A binder for this site on the DUF4440 domain-containing protein from Gammaproteobacteria faced a problem of mixed chemistry. Hydrophobic side chains lay among glutamates, lysines and arginines, next to loops with backbone groups available for hydrogen bonding. Covering nonpolar surface generally pays, but stripping water from a charged or polar group is costly unless it gains a new partner.

The target sequence was: MHTSLKKKLVELELYLLKADVRVSVQDLDQLIHDDFLEFGGSGISFGKKEVLKQLPREKCPEFSATAFELRHLSCDVAQLVYRATMKKPGEFITRYSLRSSLWRKSQGRWQMIFHQGTPCEPF

The starting design, a minibinder of 76 residues, was: SDEAAVLAAAEADGERVRDLIRDRLPDADIYLAIVYDEEIGDYYAEVEAVYRESGERSISRYYFNPETGRFFEIDL

Here is the predicted structure of the unmutated complex.
């Protein structure tokens, strides 16, 4: 049922946004696919190696994430789209974005294989 | 790896980052410094944006990847 899968993937997405998860290389390694790709906000793409190296050493931003929709692309690939706010440590402004994540299931486990945020107007 | 070479690469890519931020934030004056983070063992670009009309300020950090020679920002 799409509703149960949506709930599961939303929980995993939100789990990745938690400070205690982002400092754990083991948790990141389990949740992020080896072929992970992100189109970053600076216009530079990067993969799993960069995430596992950098997230544990960054202060966690303040996130909110709402309006999740699940697009079931195949039996083992799903897309989450949602709206997010992010306030990085030391910044006074809040960044607003539309987010897209691709999740892939293999061996009974879902892992994030793609992420991108697109700047948008406040909502 | 040669630390002087890594710093030179970071300073060179810092120009790209400054231009990117200037285009993103046309209403702000952009100040960029290359900083060594002893905890991480790598460089980052500390970017201060000062908005000309309001005087508001923000600070962002862009971490350097010495293998690619580029700064990047994680949105995840």
């Amino acid at each position: 049922m799409h509703t149960s899968l949506k709930k599961k993937l939303v929980e995993l997405e939100l789990y990745l946004l938690k400070a205690d998860v982002r400092v754990s290389v083991q948790d990141l390694d389990q949740l992020i696919h080896d072929d992970f790709l992100e189109f970053g906000g600076s216009g530079i793409s990067f993969g799993k190696k960069e995430v596992l190296k950098q997230l544990p050493r960054e202060k966690c931003p303040e996130f909110s994430a709402t309006a999740f929709e699940l697009r079931h692309l195949s039996c083992d690939v799903a897309q989450l789209v949602y709206r997010a706010t992010m306030k990085k440590p030391g910044e006074f402004i809040t960044r607003y974005s539309l987010r897209s994540s691709l999740w892939r299931k293999s061996q009974g486990r879902w892992q994030m294989i793609f992420h991108q945020g697109t700047p948008c107007e406040p909502f | 790896s040669d630390e002087a070479a890594v710093l030179a690469a970071a300073e060179a890519d810092g120009e790209r980052v400054r231009d990117l931020i200037r285009d993103r934030l046309p209403d702000a004056d952009i100040y960029l410094a290359i900083v060594y983070d002893e905890e991480i063992g790598d460089y980052y670009a500390e970017v201060e944006a000062v908005y000309r009309e309001s005087g508001e300020r923000s600070i962002s950090r862009y971490y350097f990847n010495p293998e690619t020679g580029r700064f990047f920002e994680i949105d995840l």

Every structure and binding outcome described here came from prediction, and nothing was measured. The starting binder met the target mainly through its first helix, its third and fourth strands, a loop before strand 2, and its C-terminal tail, E73 to L76. Each round made substitutions in the working design, the best one up to that point, and was judged against it.

Round 1 combined R70K in strand 4 with D75P in the tail, and the variant was predicted to bind worse. Binder R70 had only grazed target I44, whereas the D75 backbone had hydrogen-bonded to target E38 and R99. The variant could not be placed reliably. Proline lacks an amide hydrogen and restricts the backbone, making it the likelier culprit, though the substitutions were not separated. Both were dropped.

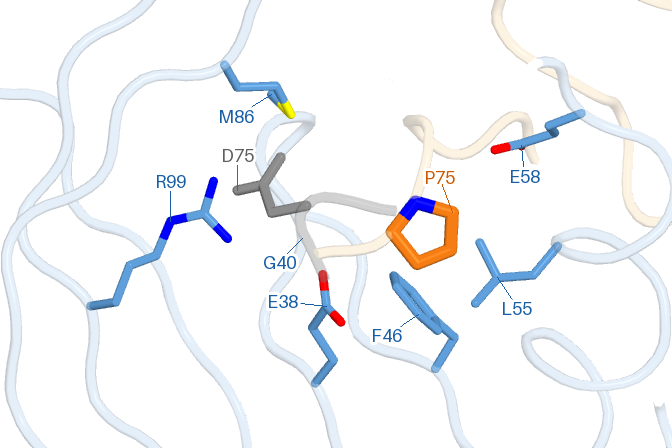
D75P laid onto the earlier pose, with the old side chain gray, the new one orange, and target residues, including E38 and R99, blue. Here and below, any dashes link polar atoms that lie close in one sampled model; the discussion ignores those that don't recur across predictions.

In round 2, Y44V in strand 2 and Y62F in strand 3 gave a better predicted binder. Position 44 had no steady target contact before or after, and F62 lay against target S42 as the tyrosine had. Elsewhere, new hydrogen bonds joined binder I40, S58 and I74 to target R57, F92 and K88, respectively. The pair may have helped the binder settle indirectly, and both entered the working design.

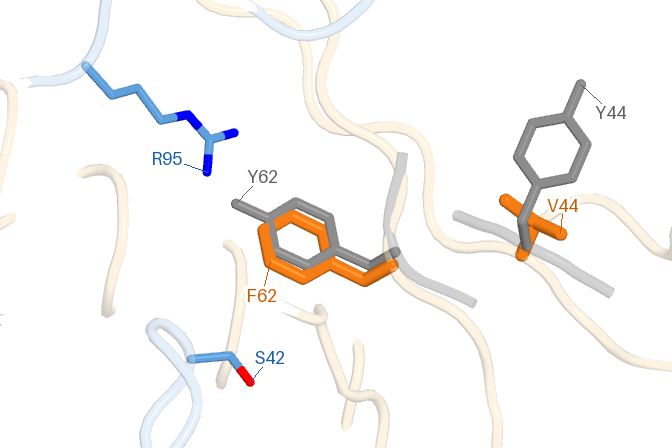
Y62F and Y44V, shown with target S42 and R95.

Round 3 made L76I at the C terminus, which was computed to be unfavorable. Isoleucine kept the backbone hydrogen bonds to target R22 and E38 and the packing against M112 and H115, and even reached target L16. However, binder R24 and I40 lost their hydrogen bonds to target G41 and R57. Branching closer to the backbone may have shifted the fit, and leucine stayed.

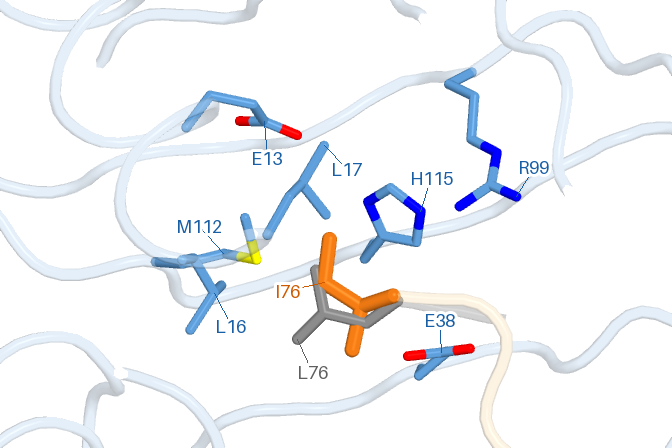
L76I among target L16, E38, M112 and H115.

Round 4 paired R57V in strand 3 with I74Q in the tail, and the result was predicted to bind far worse. Binder R57 had scarcely met target F92, but I74 had nestled against target F46, V51, Q54 and L55. No dependable complex emerged. Putting a polar amide on this largely hydrophobic patch was a plausible cause, though R57V could have contributed. Neither was kept.

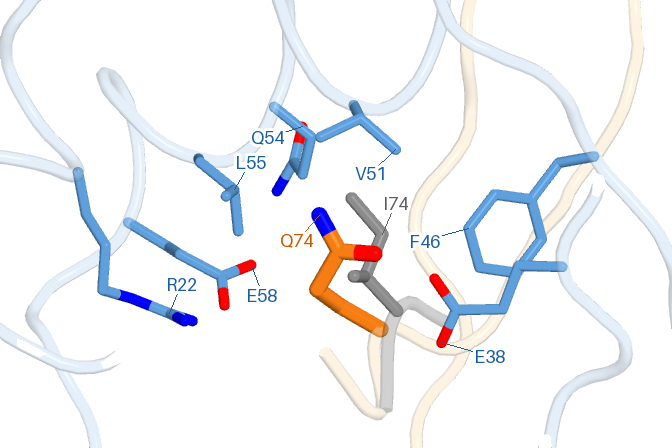
I74Q beside target F46, V51, Q54 and L55.

The binder substitutions of round 5, R57I and L76S, were together predicted to be deleterious. Position 57 remained at the fringe of the interface. S76 hydrogen-bonded to target E38 but gave up leucine's packing against target M112 and H115, while hydrogen bonds elsewhere rearranged. A small polar side chain probably could not replace that nonpolar surface, and the pair was discarded.

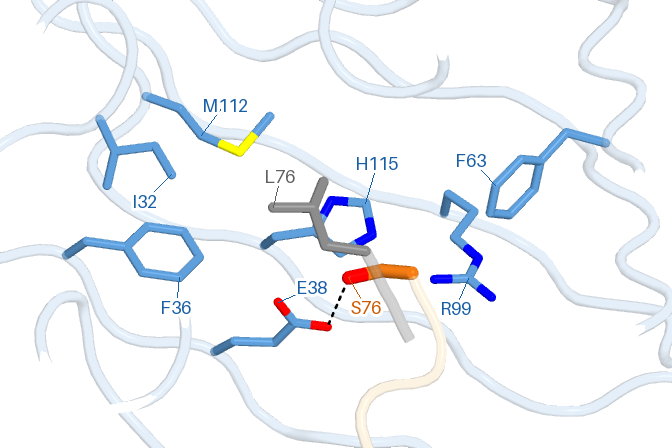
L76S with target E38, M112 and H115.

Round 6 tried S60N in strand 3 and produced a poorer predicted binder. Serine had hydrogen-bonded to target E91. The longer asparagine bonded to target R95 instead, and nearby binder S58 lost its bond to the backbone of target F92. Serine's short reach apparently suited this target loop better, and it was retained.

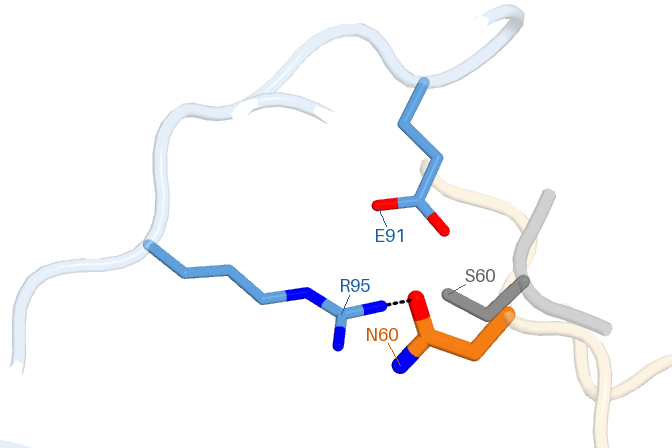
S60N with target E91 and R95.

In round 7, R70H was predicted to be beneficial. Histidine rested on target I44, as arginine had in the working design. Binder Y63 exchanged packing on target E58 for a hydrogen bond, while binder I40 lost its bond to target R57 and binder E73 its packing on target K88. These mixed changes did not clearly explain the gain. H70 was carried forward.

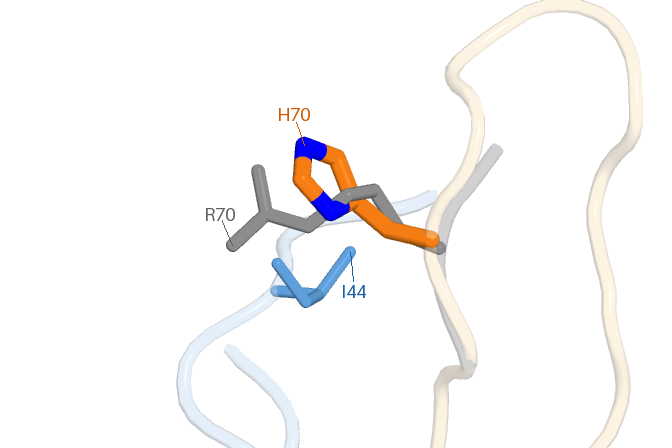
R70H next to target I44.

Round 8 altered the tail with E73N and L76F, a combination computed to be unfavorable. Binder E73 had formed salt bridges with target K88 and R95, whereas asparagine turned to the backbone of target G41 and S42. F76 reached target I32, F36, V51 and L55, among others, but lost contact with M112 and the backbone bond to E38. The added hydrophobic contact seemingly did not repay the lost polar pairings, and both substitutions were set aside.

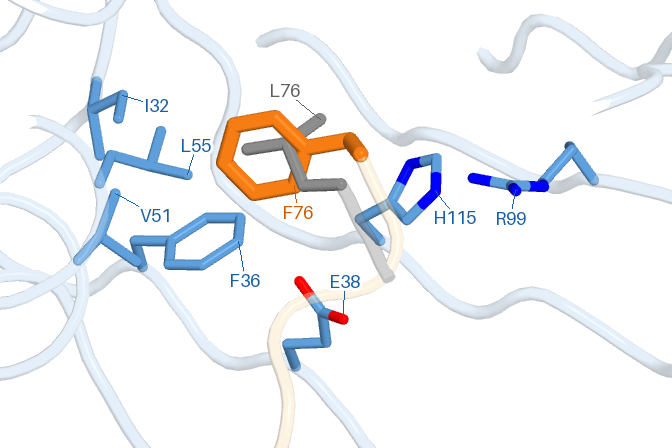
L76F among target I32, F36, E38, V51, L55 and H115.

Round 9 introduced I74W and yielded a far poorer predicted binder. Isoleucine had lain against target F46 and L55 while its backbone bonded to target K88. With tryptophan, the binder's placement became uncertain. The large indole probably did not fit a space suited to a compact, branched side chain, so I74 remained.

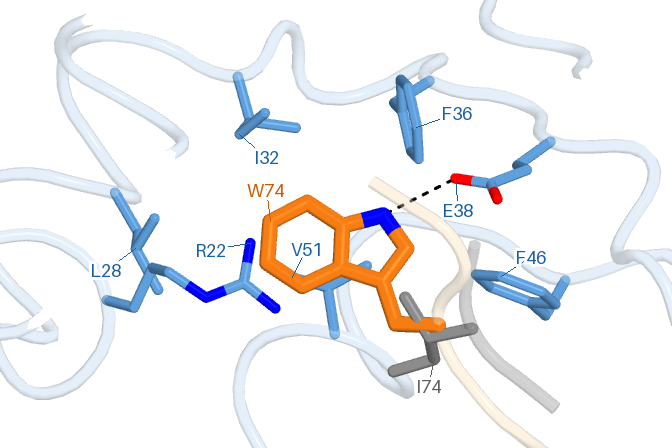
I74W with target I32, F36, F46 and V51.

With S58R in strand 3, the round 10 variant was predicted to bind far worse. Serine had touched target E91 and hydrogen-bonded to the F92 backbone. Arginine instead lay along target I93 and R95, bringing two positive charges together, and binder I59 and S60 lost their bonds to target G90 and E91. Bulk and repulsion likely disturbed the pairing of strand and loop. The substitution was rejected.

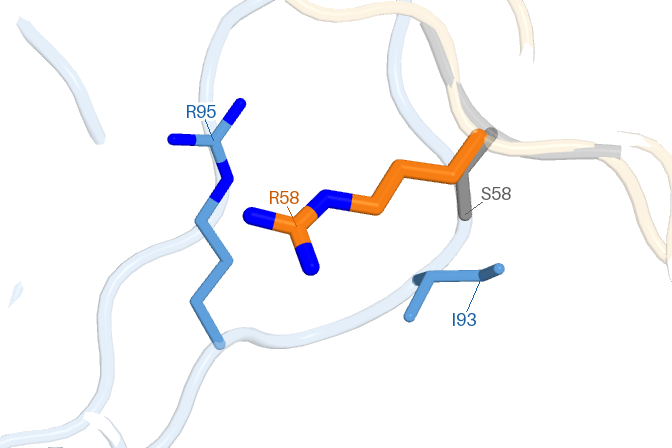
S58R near target I93 and R95, with the old binder laid onto the new pose.

Round 11 tested I74M, which was computed to be strongly unfavorable. Methionine preserved the contacts with target F46, L55 and K88 and added Q54, so the local contacts offered little explanation. Farther away, binder S58 and I59 lost their hydrogen bonds to target F92 and G90. Together with the glutamine and tryptophan results, this suggested that isoleucine's shape mattered beyond its hydrophobicity. I74 stayed again.

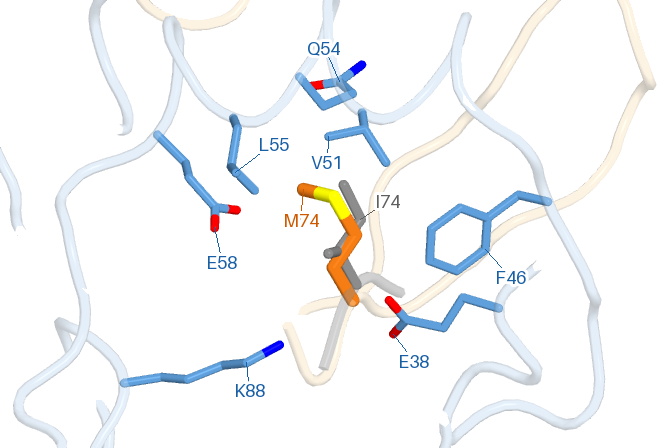
I74M with target F46, Q54, L55 and K88.

In round 12, H70F was predicted to be strongly deleterious. Histidine had leaned on target I44, and the phenylalanine variant gave no trustworthy arrangement to inspect. An aromatic ring alone was evidently insufficient. Since histidine had also outperformed arginine, a side chain both compact and polar may have suited this spot. The working design kept H70.

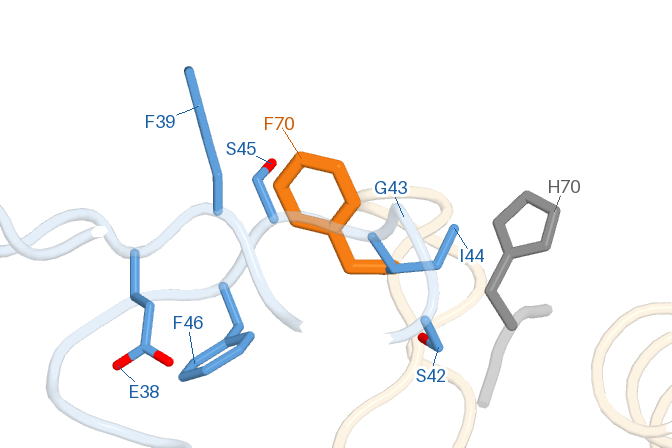
H70F laid onto the earlier pose, near target S42, I44 and F46.

Round 13 brought R16S in helix 1 together with F72V in strand 4, and the design was predicted to bind worse. Binder R16 had bonded to the backbone of target S42 and covered I44, whereas serine made no lasting contact. V72 still touched target F46, E50 and Q54 but no longer reached I44. Uncovering I44 from both sides may have been the cost, though neither substitution was tested alone. Both were abandoned.

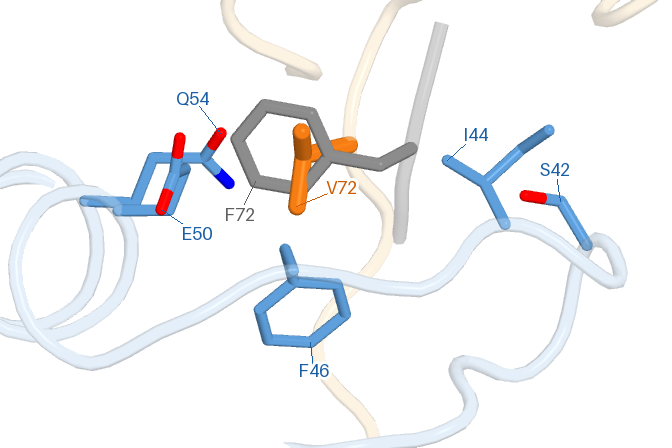
F72V with target I44, F46, E50 and Q54.

Round 14 made Y51D in strand 2, and it was computed to be favorable. Tyrosine had packed against target F92, which aspartate hardly reached. Meanwhile binder L25 gained contact with target I93 and binder Y63 with target E58, although binder E67 lost its salt bridge to target K49. Removing the ring perhaps let neighboring surfaces fit more closely, but the contacts left the cause open. D51 joined the working design.

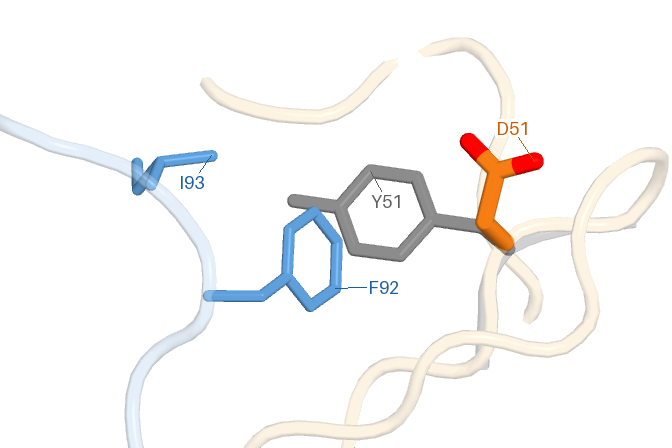
Y51D beside target F92 and I93.

In round 15, L25Y in the loop after helix 1 and D75M in the tail made a better predicted binder. Y25 lay against target F92 and I93, as leucine had. Binder D75 had held a negative charge near target E38. Methionine removed that charge, kept the backbone bonds to target E38 and R99, and packed against target G41, M86 and R99, at the price of a hydrogen bond to G41. Trading repulsion for packing was a plausible benefit, but the credit belonged to the pair, and both were adopted.

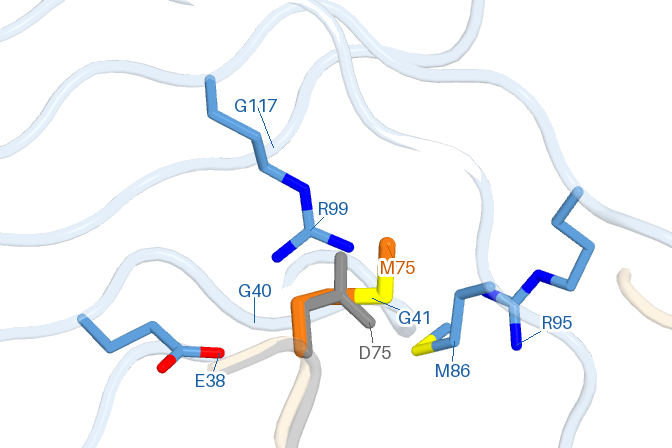
D75M among target E38, G41, M86 and R99.

Round 16 combined E56L in strand 3 with E73N, and the variant was predicted to bind far worse. L56 barely reached target F92, on which glutamate had rested. As in round 8, N73 traded salt bridges with target K88 and R95 for bonds to the G41 and S42 backbone. The repeat suggested that this negative charge mattered, although E73N was never tried alone. The working design was unchanged.

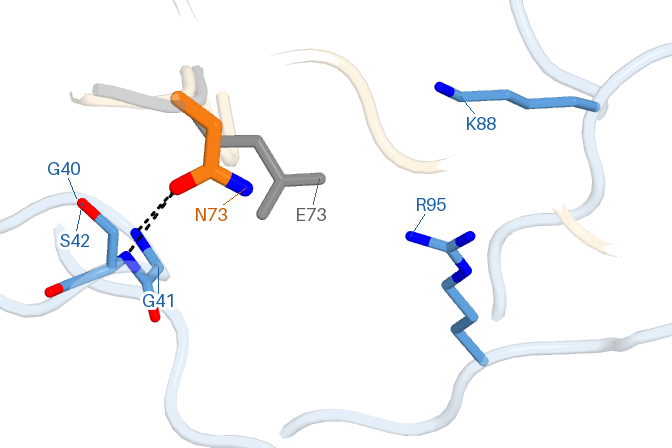
E73N with target G41, S42, K88 and R95.

Round 17 placed R24Y in helix 1 and R57Y in strand 3, which together were predicted to be deleterious. Y24 removed a positive charge near target R95 and still touched I93, but lost the packing against R95. Binder position 57 stayed marginal, and binder E39 lost its salt bridge to target R57. Any relief of repulsion was apparently outweighed, and neither substitution was kept.

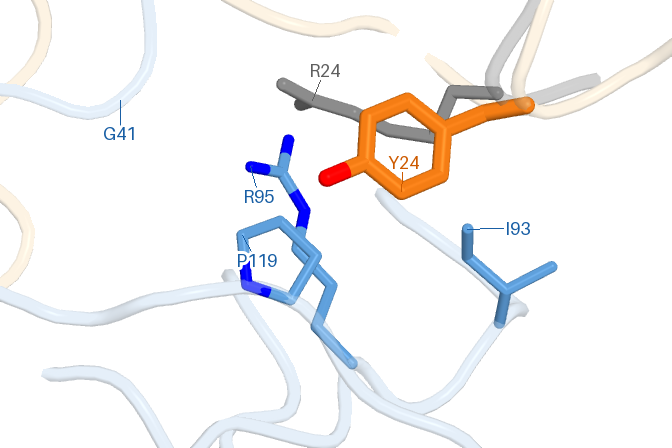
R24Y near target G41, I93 and R95.

The best design overall was the one from round 15, carrying L25Y, Y44V, Y51D, Y62F, R70H and D75M. It was predicted to bind far better than the start, with a confidently modelled interface.

Its sequence was: SDEAAVLAAAEADGERVRDLIRDRYPDADIYLAIVYDEEIGDYVAEVEAVDRESGERSISRFYFNPETGHFFEIML

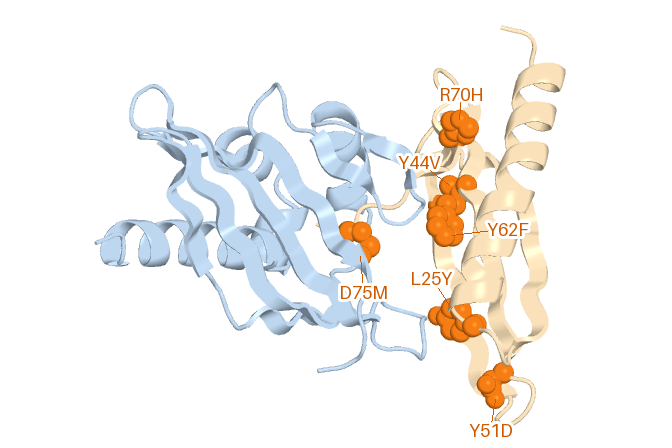
The whole final complex, with the target pale blue, the binder pale orange, and side chains that differ from the start as orange spheres.

The predictions favored, above all, a closely fitted binder tail whose backbone hydrogen-bonded to target R22, E38, G41, K88 and R99. Its preferred side chains were an acid at 73 for target K88 and R95, isoleucine at 74 for F46 and L55, and leucine at 76 for M112 and H115. Uncharged methionine at 75, near target E38, was favored in company with tyrosine at 25. Around target I44, the best design used binder R16, histidine at 70 and a large aromatic at 72. Along the target loop from G90 to F92, the predictions favored small serines at binder positions 58 and 60, flanking a backbone hydrogen bond from I59, and aspartate over tyrosine at nearby position 51.

The clearest things to avoid were larger side chains at binder positions 58 and 60, phenylalanine at 70, and differently shaped residues at 74 or 76, even hydrophobic ones. Paired substitutions also cautioned against proline at 75, neutralizing E73, and shrinking R16 and F72. On this target, predicted binding tended to reward side chains that fitted while preserving the surrounding polar contacts, and extra contact alone was no guarantee.